Mutations in a nanobody designed against a putative RNA pseudouridine synthase

An arginine on an exposed strand, its long side chain met by aromatic rings from the binder, marks the site considered here. The target is a putative RNA pseudouridine synthase from Fusobacterium mortiferum, possibly a single domain of it, and the binder is a nanobody. All structures and changes in binding described here are computational predictions, not observations.

Target sequence: MHRLDRDTSGVMLFAKSEELKEKLQNDWKDIVKERIYTALVEGEIKNDTGTISSWLTESKAMKVHSSPKDNGGQHAVTHYRKIRANKDYSLLEVQLETGRKNQIRVHMESLGHPVAGDKKYGAHTNPLKRLGLHASTLAFIHPVTGELVRFSAPVPKAFLLYSK

Starting nanobody: QVQLQESGGGSVQAGGSLTLSCAASGYIPWPFYMGWFRQAPGKENEGVAAIITTIDETTYADSVKGRFTISRDNAKDTVYLRMNSLKPEDTAIYYCASVRSTRFRRGDVDYWGQGTQVTVSS

This is the structural model for those sequences.
């Protein structure tokens, strides 16, 4: 299914039947159209857009590590677009090609712009008193009806405040 | 593949109101900011309104602030332009657009609609 890290807010997806669950799992890569997150990250990102591609491994301490070279880990690709920024924070729209554990958090750390409030992955601030990550939109082709289904959750207002 | 279709245009007396809508046939790929542009007779194409769909923040040209409102219906993939207190100067062909920024730059437009005529008589 579409699952969130413990402290991430936003859209989650649950199947009401085992049949629907199996179809979603089998077809997911082919039917997902949008996996959009909103992230408040530390610092001023300079580029309007970017792509982070790396291989992720997990340590015994349950921390995900990113390598720019194939080290036998799981390949992960994150695209971002800057909505706006100030000297302290940037507000990003993030599209995932892959959905690896802690993917956005470790990729933003590797970029030098940790997700706000993400102590585990390098943040120095916690302005929101929570992880600055929100699953904004999930869109996919329904495996039974064939119709595009889109779910959205409003971005929390505090994200907007700290990026003005 | 994506086609943007405007509707709701027409003729109205000065001071009147119209609401334009823009529907997509097919999936609008990310990034998905939406906007409206217009072209009046003898003038260059200009931006009118844009919406940052993720955070529902809007941007307007100075000439329409306070009179026009852009909004959207996420469930239907439809964007609206409510136009109040219309003036003869608002007469133009109005275009819906999929844009990469809210800066009203034509180079940031990925997809254009076919346009709908709005005529405001004095």
């Amino acid at each position: 299914m579409h699952r969130l890290d413990r402290d991430t807010s936003g859209v989650m997806l649950f199947a009401k039947s085992e049949e629907l669950k199996e179809k979603l799992q089998n077809d997911w890569k082919d039917i997902v159209k949008e996996r959009i997150y909103t992230a408040l990250v530390e610092g001023e990102i300079k580029n309007d857009t970017g792509t982070i591609s790396s291989w992720l491994t997990e340590s015994k301490a349950m921390k995900v590590h990113s390598s720019p070279k194939d080290n036998g880990g799981q390949h992960a690709v994150t695209h971002y677009r800057k909505i706006r920024a100030n000297k302290d924070y940037s507000l990003l729209e993030v599209q995932l090609e892959t959905g690896r554990k802690n993917q956005i958090r470790v990729h933003m750390e590797s970029l030098g712009h940790p997700v706000a409030g993400d102590k585990k992955y390098g943040a120095h601030t916690n302005p929101l008193k929570r992880l600055g990550l929100h699953a904004s939109t999930l869109a996919f082709i329904h495996p039974v009806t064939g119709e595009l289904v889109r779910f959205s959750a409003p971005v929390p207002k505090a994200f907007l405040l700290y990026s003005k | 593949q994506v086609q943007l279709q405007e509707s709701g245009g027409g003729s109205v007396q000065a001071g009147g109101s119209l609401t334009l809508s823009c529907a997509a046939s097919g999936y609008i790929p990310w990034p998905f900011y939406m906007g409206w542009f217009r072209q009046a007779p003898g003038k260059e194409n200009e931006g009118v309104a844009a919406i940052i769909t993720t955070i529902d923040e809007t941007t307007y040209a100075d000439s329409v602030k306070g009179r026009f409102t852009i909004s959207r219906d996420n469930a239907k993939d439809t964007v609206y332009l409510r136009m109040n207190s219309l003036k003869p100067e608002d007469t133009a062909i109005y275009y819906c657009a999929s844009v990469r920024s809210t800066r009203f730059r034509r180079g940031d437009v990925d997809y254009w609609g076919q346009g709908t005529q709005v005529t405001v008589s004095s």

Numbering is sequential along each chain, not by an antibody scheme. Initially, the nanobody's Trp30, Pro31 and Tyr33 in CDR1 lie against that arginine, target Arg81. From CDR2, Ile55 rests on target Ile83, Val155 and Leu160, while framework Asp77 pairs with target Arg150. Every mutation is in the nanobody, and each variant is built on, and compared with, the best design so far.

Y27R+W30F changes two CDR1 aromatics. Tyr27 lies against target Glu34 and hydrogen bonds to it and to the Lys33 backbone. Trp30 covers target Ile36, His79, Arg81, Glu93 and Gln95, with a hydrogen bond to Glu93. The variant underperforms heavily in silico and has no reliable pose. Losing both the tyrosine ring and the indole's hydrogen bond donor may be responsible, but the effects cannot be separated.

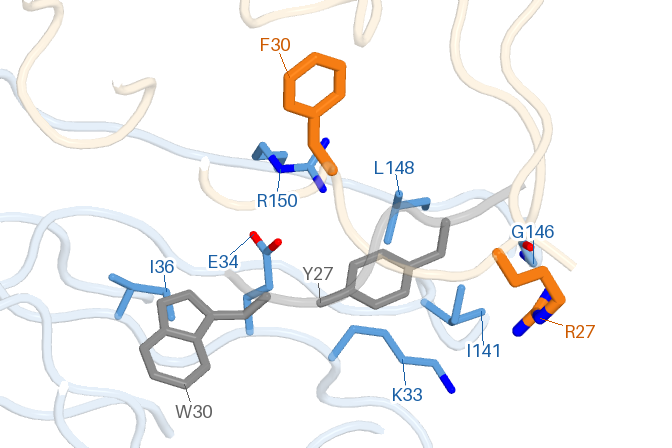
Y27R+W30F laid onto the earlier pose near target Lys33, Glu34, Ile36 and Arg150, with old side chains gray, new ones orange and target residues blue. Each close-up shows one of several predicted models, with close polar atoms joined by dashes; the description keeps to bonds found in a majority of the models.

Y33T shortens the CDR1 tyrosine that leans on target Arg81. In silico it outperforms the starting design and is carried forward. Thr33 makes no lasting contact, but Tyr27 now reaches target Leu148 and Trp30 reaches Thr137. Removing the bulky ring may let the loop settle differently on the sheet.

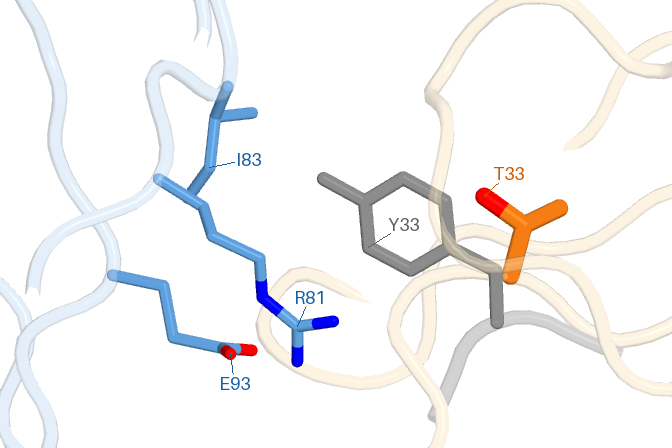
Y33T with target Arg81, Ile83 and Glu93.

F32L+E57Y replaces CDR1 Phe32, which sits against target Arg81, Ile83 and Glu93, and CDR2 Glu57, which forms a salt bridge with target Arg84. The pair underperforms by a wide margin in silico, leaving the placement uncertain. Leucine lacks the flat ring and tyrosine the negative charge, and either loss could matter.

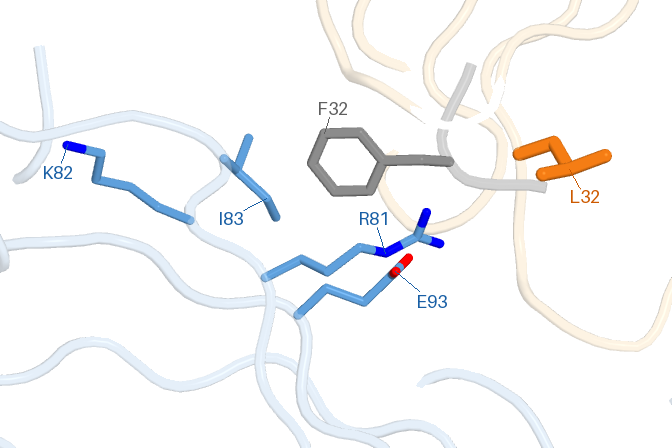
F32L with target Arg81, Lys82, Ile83 and Glu93.

Y27F removes the hydroxyl from Tyr27, now touching target Lys33, Glu34 and Leu148 and hydrogen bonded to Glu34. This variant underperforms in silico. Phe27 keeps those neighbours and adds Arg150, but the hydrogen bond is gone, and Trp30 trades target Thr137 and Arg150 for His79, Arg81 and Gln95. The hydroxyl probably helps hold CDR1 in register.

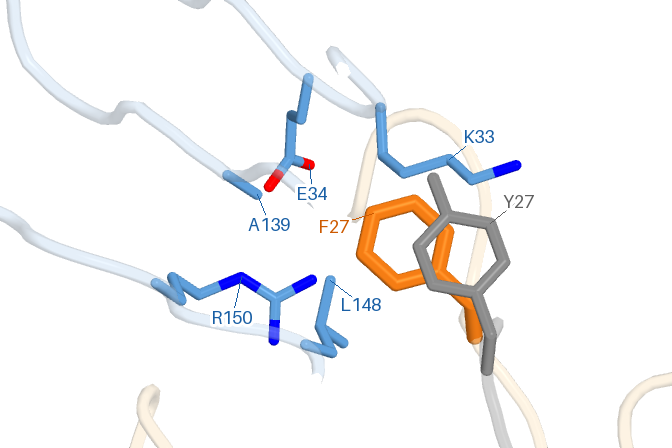
Y27F with target Lys33, Glu34, Leu148 and Arg150.

F32W+T54P enlarges the ring lying on target Arg81, Ile83 and Glu93, and replaces CDR2 Thr54, which hydrogen bonds to Glu93. The result underperforms severely in silico, with no dependable binding geometry. Tryptophan may be too large, while proline cannot donate a hydrogen bond and could distort CDR2.

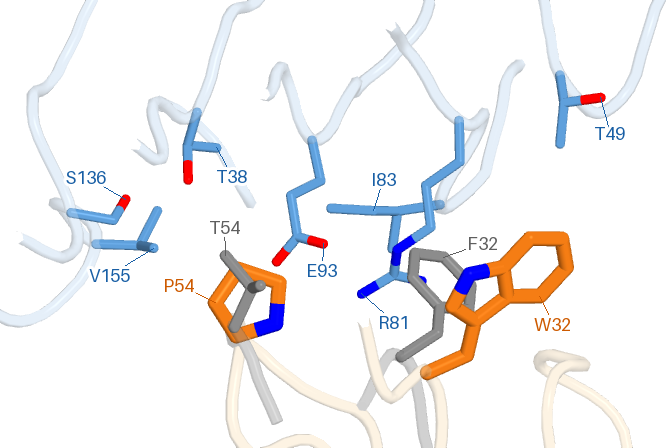
F32W+T54P with target Arg81, Ile83, Glu93 and Val155.

G107E+D108N alters CDR3 Gly107 and Asp108, neither in sustained contact with the target. It outperforms the best design so far in silico, and both mutations are kept. The new residues also stay off the target. Elsewhere, Thr102 gains contact with target Arg81, and the Trp30 backbone loses a hydrogen bond to target Glu34. A change in the shape of CDR3 is possible, but the contacts do not explain the gain.

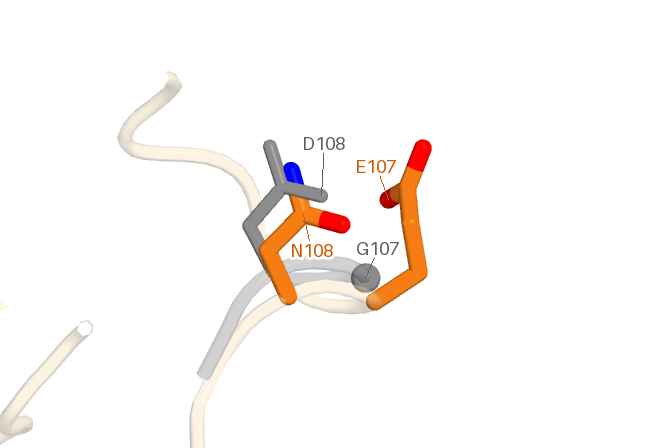
G107E+D108N, with no target residue near enough to draw.

I28V trims a CDR1 residue that only grazes target Glu34. In silico the variant underperforms. Val28 has no persistent contact, and Thr102 loses its hydrogen bond and packing with target Asp48. Phe32 gains target Glu93 and Arg100 moves away from the like-charged Arg81, apparently without compensating. Ile28 may support the pose indirectly.

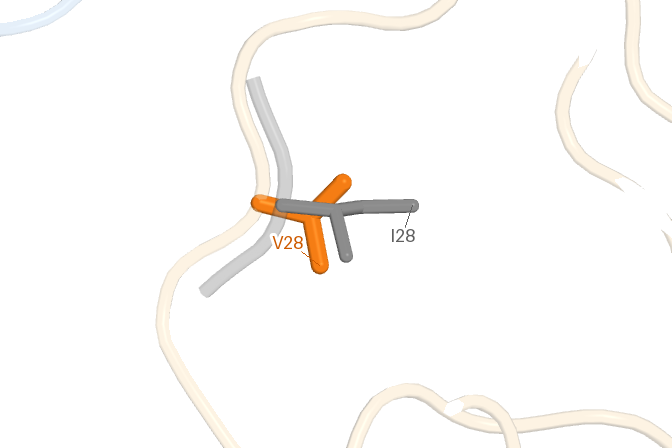
I28V, with no target residue within drawing range.

T102S removes a methyl group from CDR3 Thr102, which hydrogen bonds to target Asp48 and nestles against Asp48 and Arg81. It underperforms the best design so far in silico. Ser102 merely brushes target Lys82 and Ile83, and the backbone hydrogen bond to Arg81 from Arg100 is lost as one from Pro31 appears. Since serine retains a hydroxyl, the methyl likely helps position this residue against Asp48.

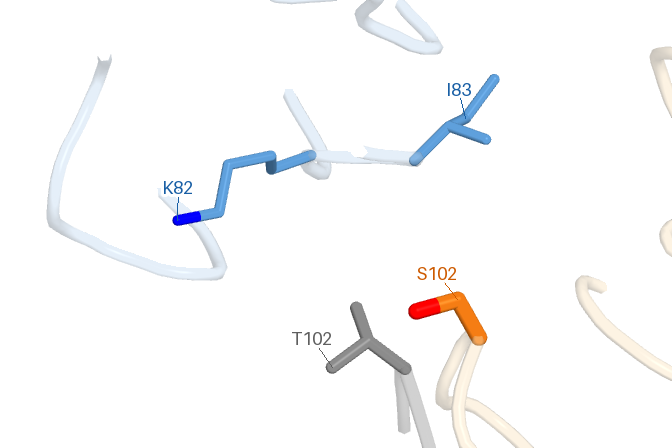
T102S near target Lys82 and Ile83, with the old binder laid onto the new pose.

E57P+T102V replaces the glutamate paired with target Arg84 and the threonine bonded to target Asp48. The variant underperforms drastically in silico and finds no convincing pose. Valine keeps threonine's shape without its hydroxyl, and proline has no charge, so the combined loss of polar anchors is a plausible cause.

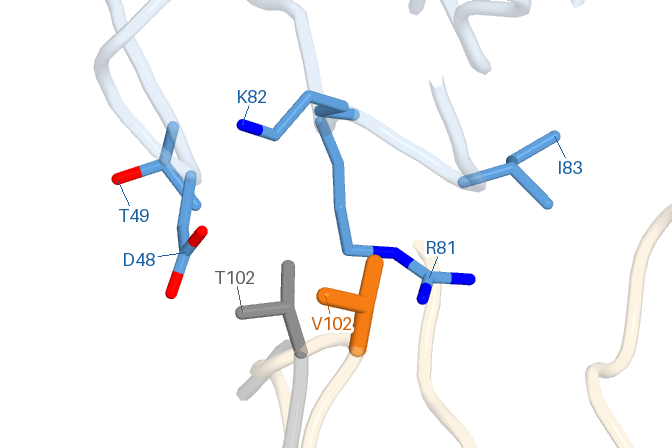
T102V with target Asp48, Thr49 and Arg81.

Y27D+E57Q changes the tyrosine on target Lys33, Glu34 and Leu148 and neutralizes the partner of target Arg84. In silico it underperforms greatly, and its orientation is unresolved. Aspartate would bring a negative charge toward Glu34 without a ring to cover Leu148, and glutamine cannot form the salt bridge.

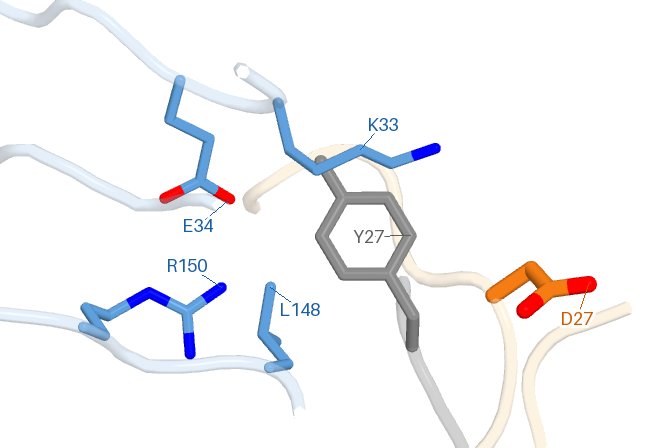
Y27D laid onto the earlier pose beside target Lys33, Glu34, Leu148 and Arg150.

T54R+T102Y enlarges two threonines, Thr54 on target Glu93 and Thr102 on target Asp48 and Arg81. This combination underperforms by a large margin in silico. Arg54 forms a salt bridge with Glu93, hydrogen bonds to target Thr137 and touches Ile36, Ser136 and Val155. Tyr102 leaves Asp48 to lie on Arg81, Ile83 and Glu93, also hydrogen bonding to Glu93. Meanwhile Phe32 and Ile55 both lose target Ile83, and the Trp30 backbone loses its bond to Arg81. The larger side chains seem to displace packing worth more than their new contacts.

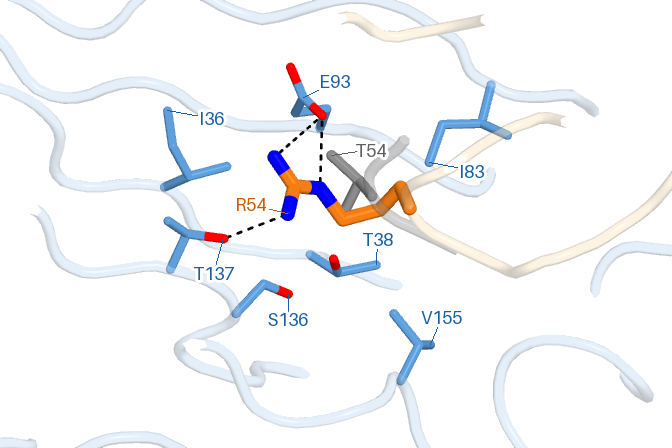
T54R with target Ile36, Glu93, Ser136, Thr137 and Val155.

F32E puts a carboxylate in place of the ring resting on target Arg81, Lys82 and Ile83. On its own it underperforms sharply in silico, and no pose can be trusted. Despite the basic neighbours, this spot appears to want a nonpolar surface against Ile83 and the aliphatic stems of those side chains. Nearby target Glu93 may also repel the acid.

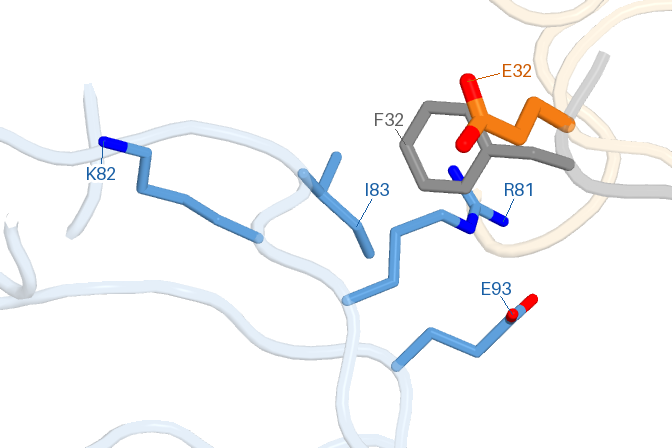
F32E with target Arg81, Lys82, Ile83 and Glu93.

Y27Q+F32I removes the ring on target Lys33, Glu34 and Leu148 together with the ring on Arg81, Lys82 and Ile83. The variant underperforms markedly in silico and lacks a well-defined pose. Glutamine retains hydrogen bonding ability and isoleucine is hydrophobic, which suggests that aromatic shape matters at one or both positions.

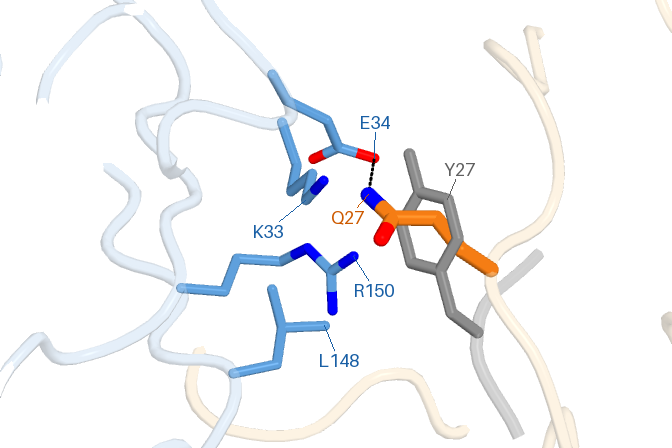
Y27Q with target Lys33, Glu34, Leu148 and Arg150.

E57R+T102S reverses the charge facing target Arg84 and shortens the threonine on target Asp48 and Arg81. It underperforms steeply in silico, without a credible placement. T102S alone costs less and keeps a pose, so the extra damage probably comes from setting one arginine against another.

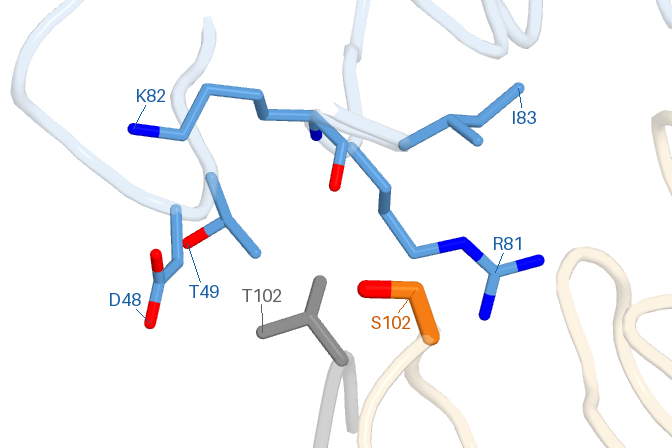
T102S laid onto the earlier pose near target Asp48, Thr49 and Arg81.

T54R+E57L changes the CDR2 residues that hold target Glu93 and Arg84, respectively. In silico the pair underperforms heavily, and the docking is indeterminate. Arg54 still allows a pose when paired with Tyr102, so losing the salt bridge may contribute here, though neither mutation is tested alone.

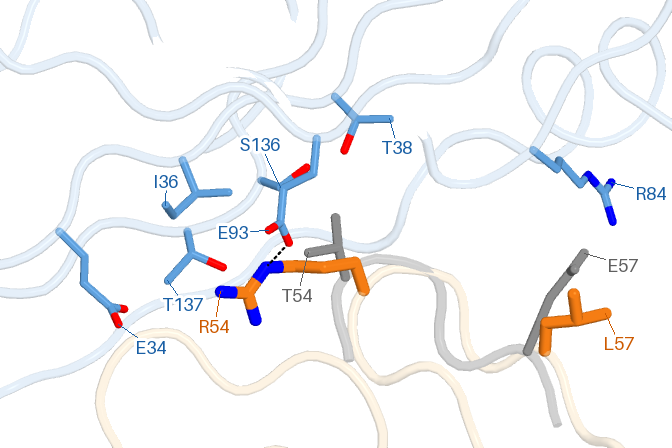
T54R+E57L with target Ile36, Arg84, Glu93 and Thr137.

T58P+R103K alters CDR2 Thr58, which has no regular target contact, and CDR3 Arg103, which skims target Asp48. The variant outperforms the best design so far in silico, and both mutations are retained. Pro58 stays clear of the target, and Lys103 still only skims Asp48. Framework Asn74 gains contact with target Ser152, and Arg100 no longer crowds target Arg81. Reduced repulsion or a stiffer CDR2 could help, but neither mutation can be credited separately.

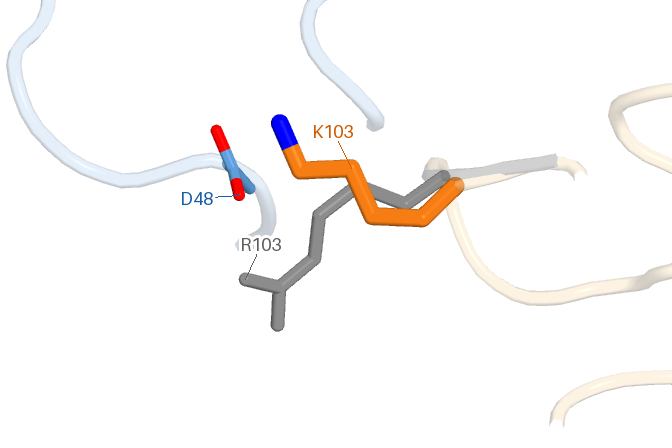
T58P+R103K, shown at position 103 with target Asp48.

The best design overall carries Y33T+T58P+R103K+G107E+D108N. It far outperforms the starting nanobody in silico, and its interface is predicted with confidence.

Final nanobody: QVQLQESGGGSVQAGGSLTLSCAASGYIPWPFTMGWFRQAPGKENEGVAAIITTIDEPTYADSVKGRFTISRDNAKDTVYLRMNSLKPEDTAIYYCASVRSTKFRRENVDYWGQGTQVTVSS

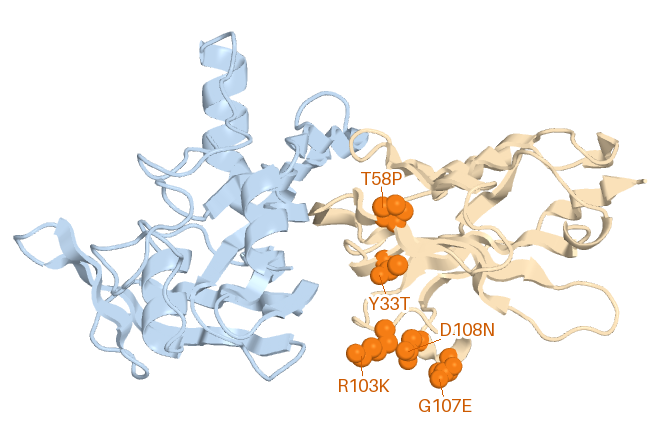
The whole final complex, with the target pale blue, the nanobody pale orange and side chains that differ from the start as orange spheres.

Against this target, the predictions favor an aromatic CDR1. Binder position 27 suits tyrosine, with its ring on target Lys33, Glu34 and Leu148 and its hydroxyl bonded to Glu34. Phe32 supplies a flat nonpolar face for target Arg81, Lys82 and Ile83. Trp30, changed only alongside another mutation, spans target Glu34, Ile36, Thr137 and Arg150 and hydrogen bonds to Glu93. Threonine is preferred to tyrosine at position 33, and isoleucine to valine at 28.

Around this core, the favored design has compact threonines at 54 and 102 for target Glu93 and Asp48, and an acid at 57 for target Arg84, although 54 and 57 are varied only in combinations. Ile55 on target Ile83, Leu91, Val155 and Leu160, and Asp77 opposite target Arg150, are part of the modelled interface but remain untested. The predictions argue against removing the CDR1 rings at 27 and 32, placing an acid at 32, giving up the charge at 57, or adding bulk at 54 and 102 that disturbs packing on Ile83. They favor preserving these anchors and adjusting nearby loop residues, since every retained mutation ends up making little or no direct contact with the target.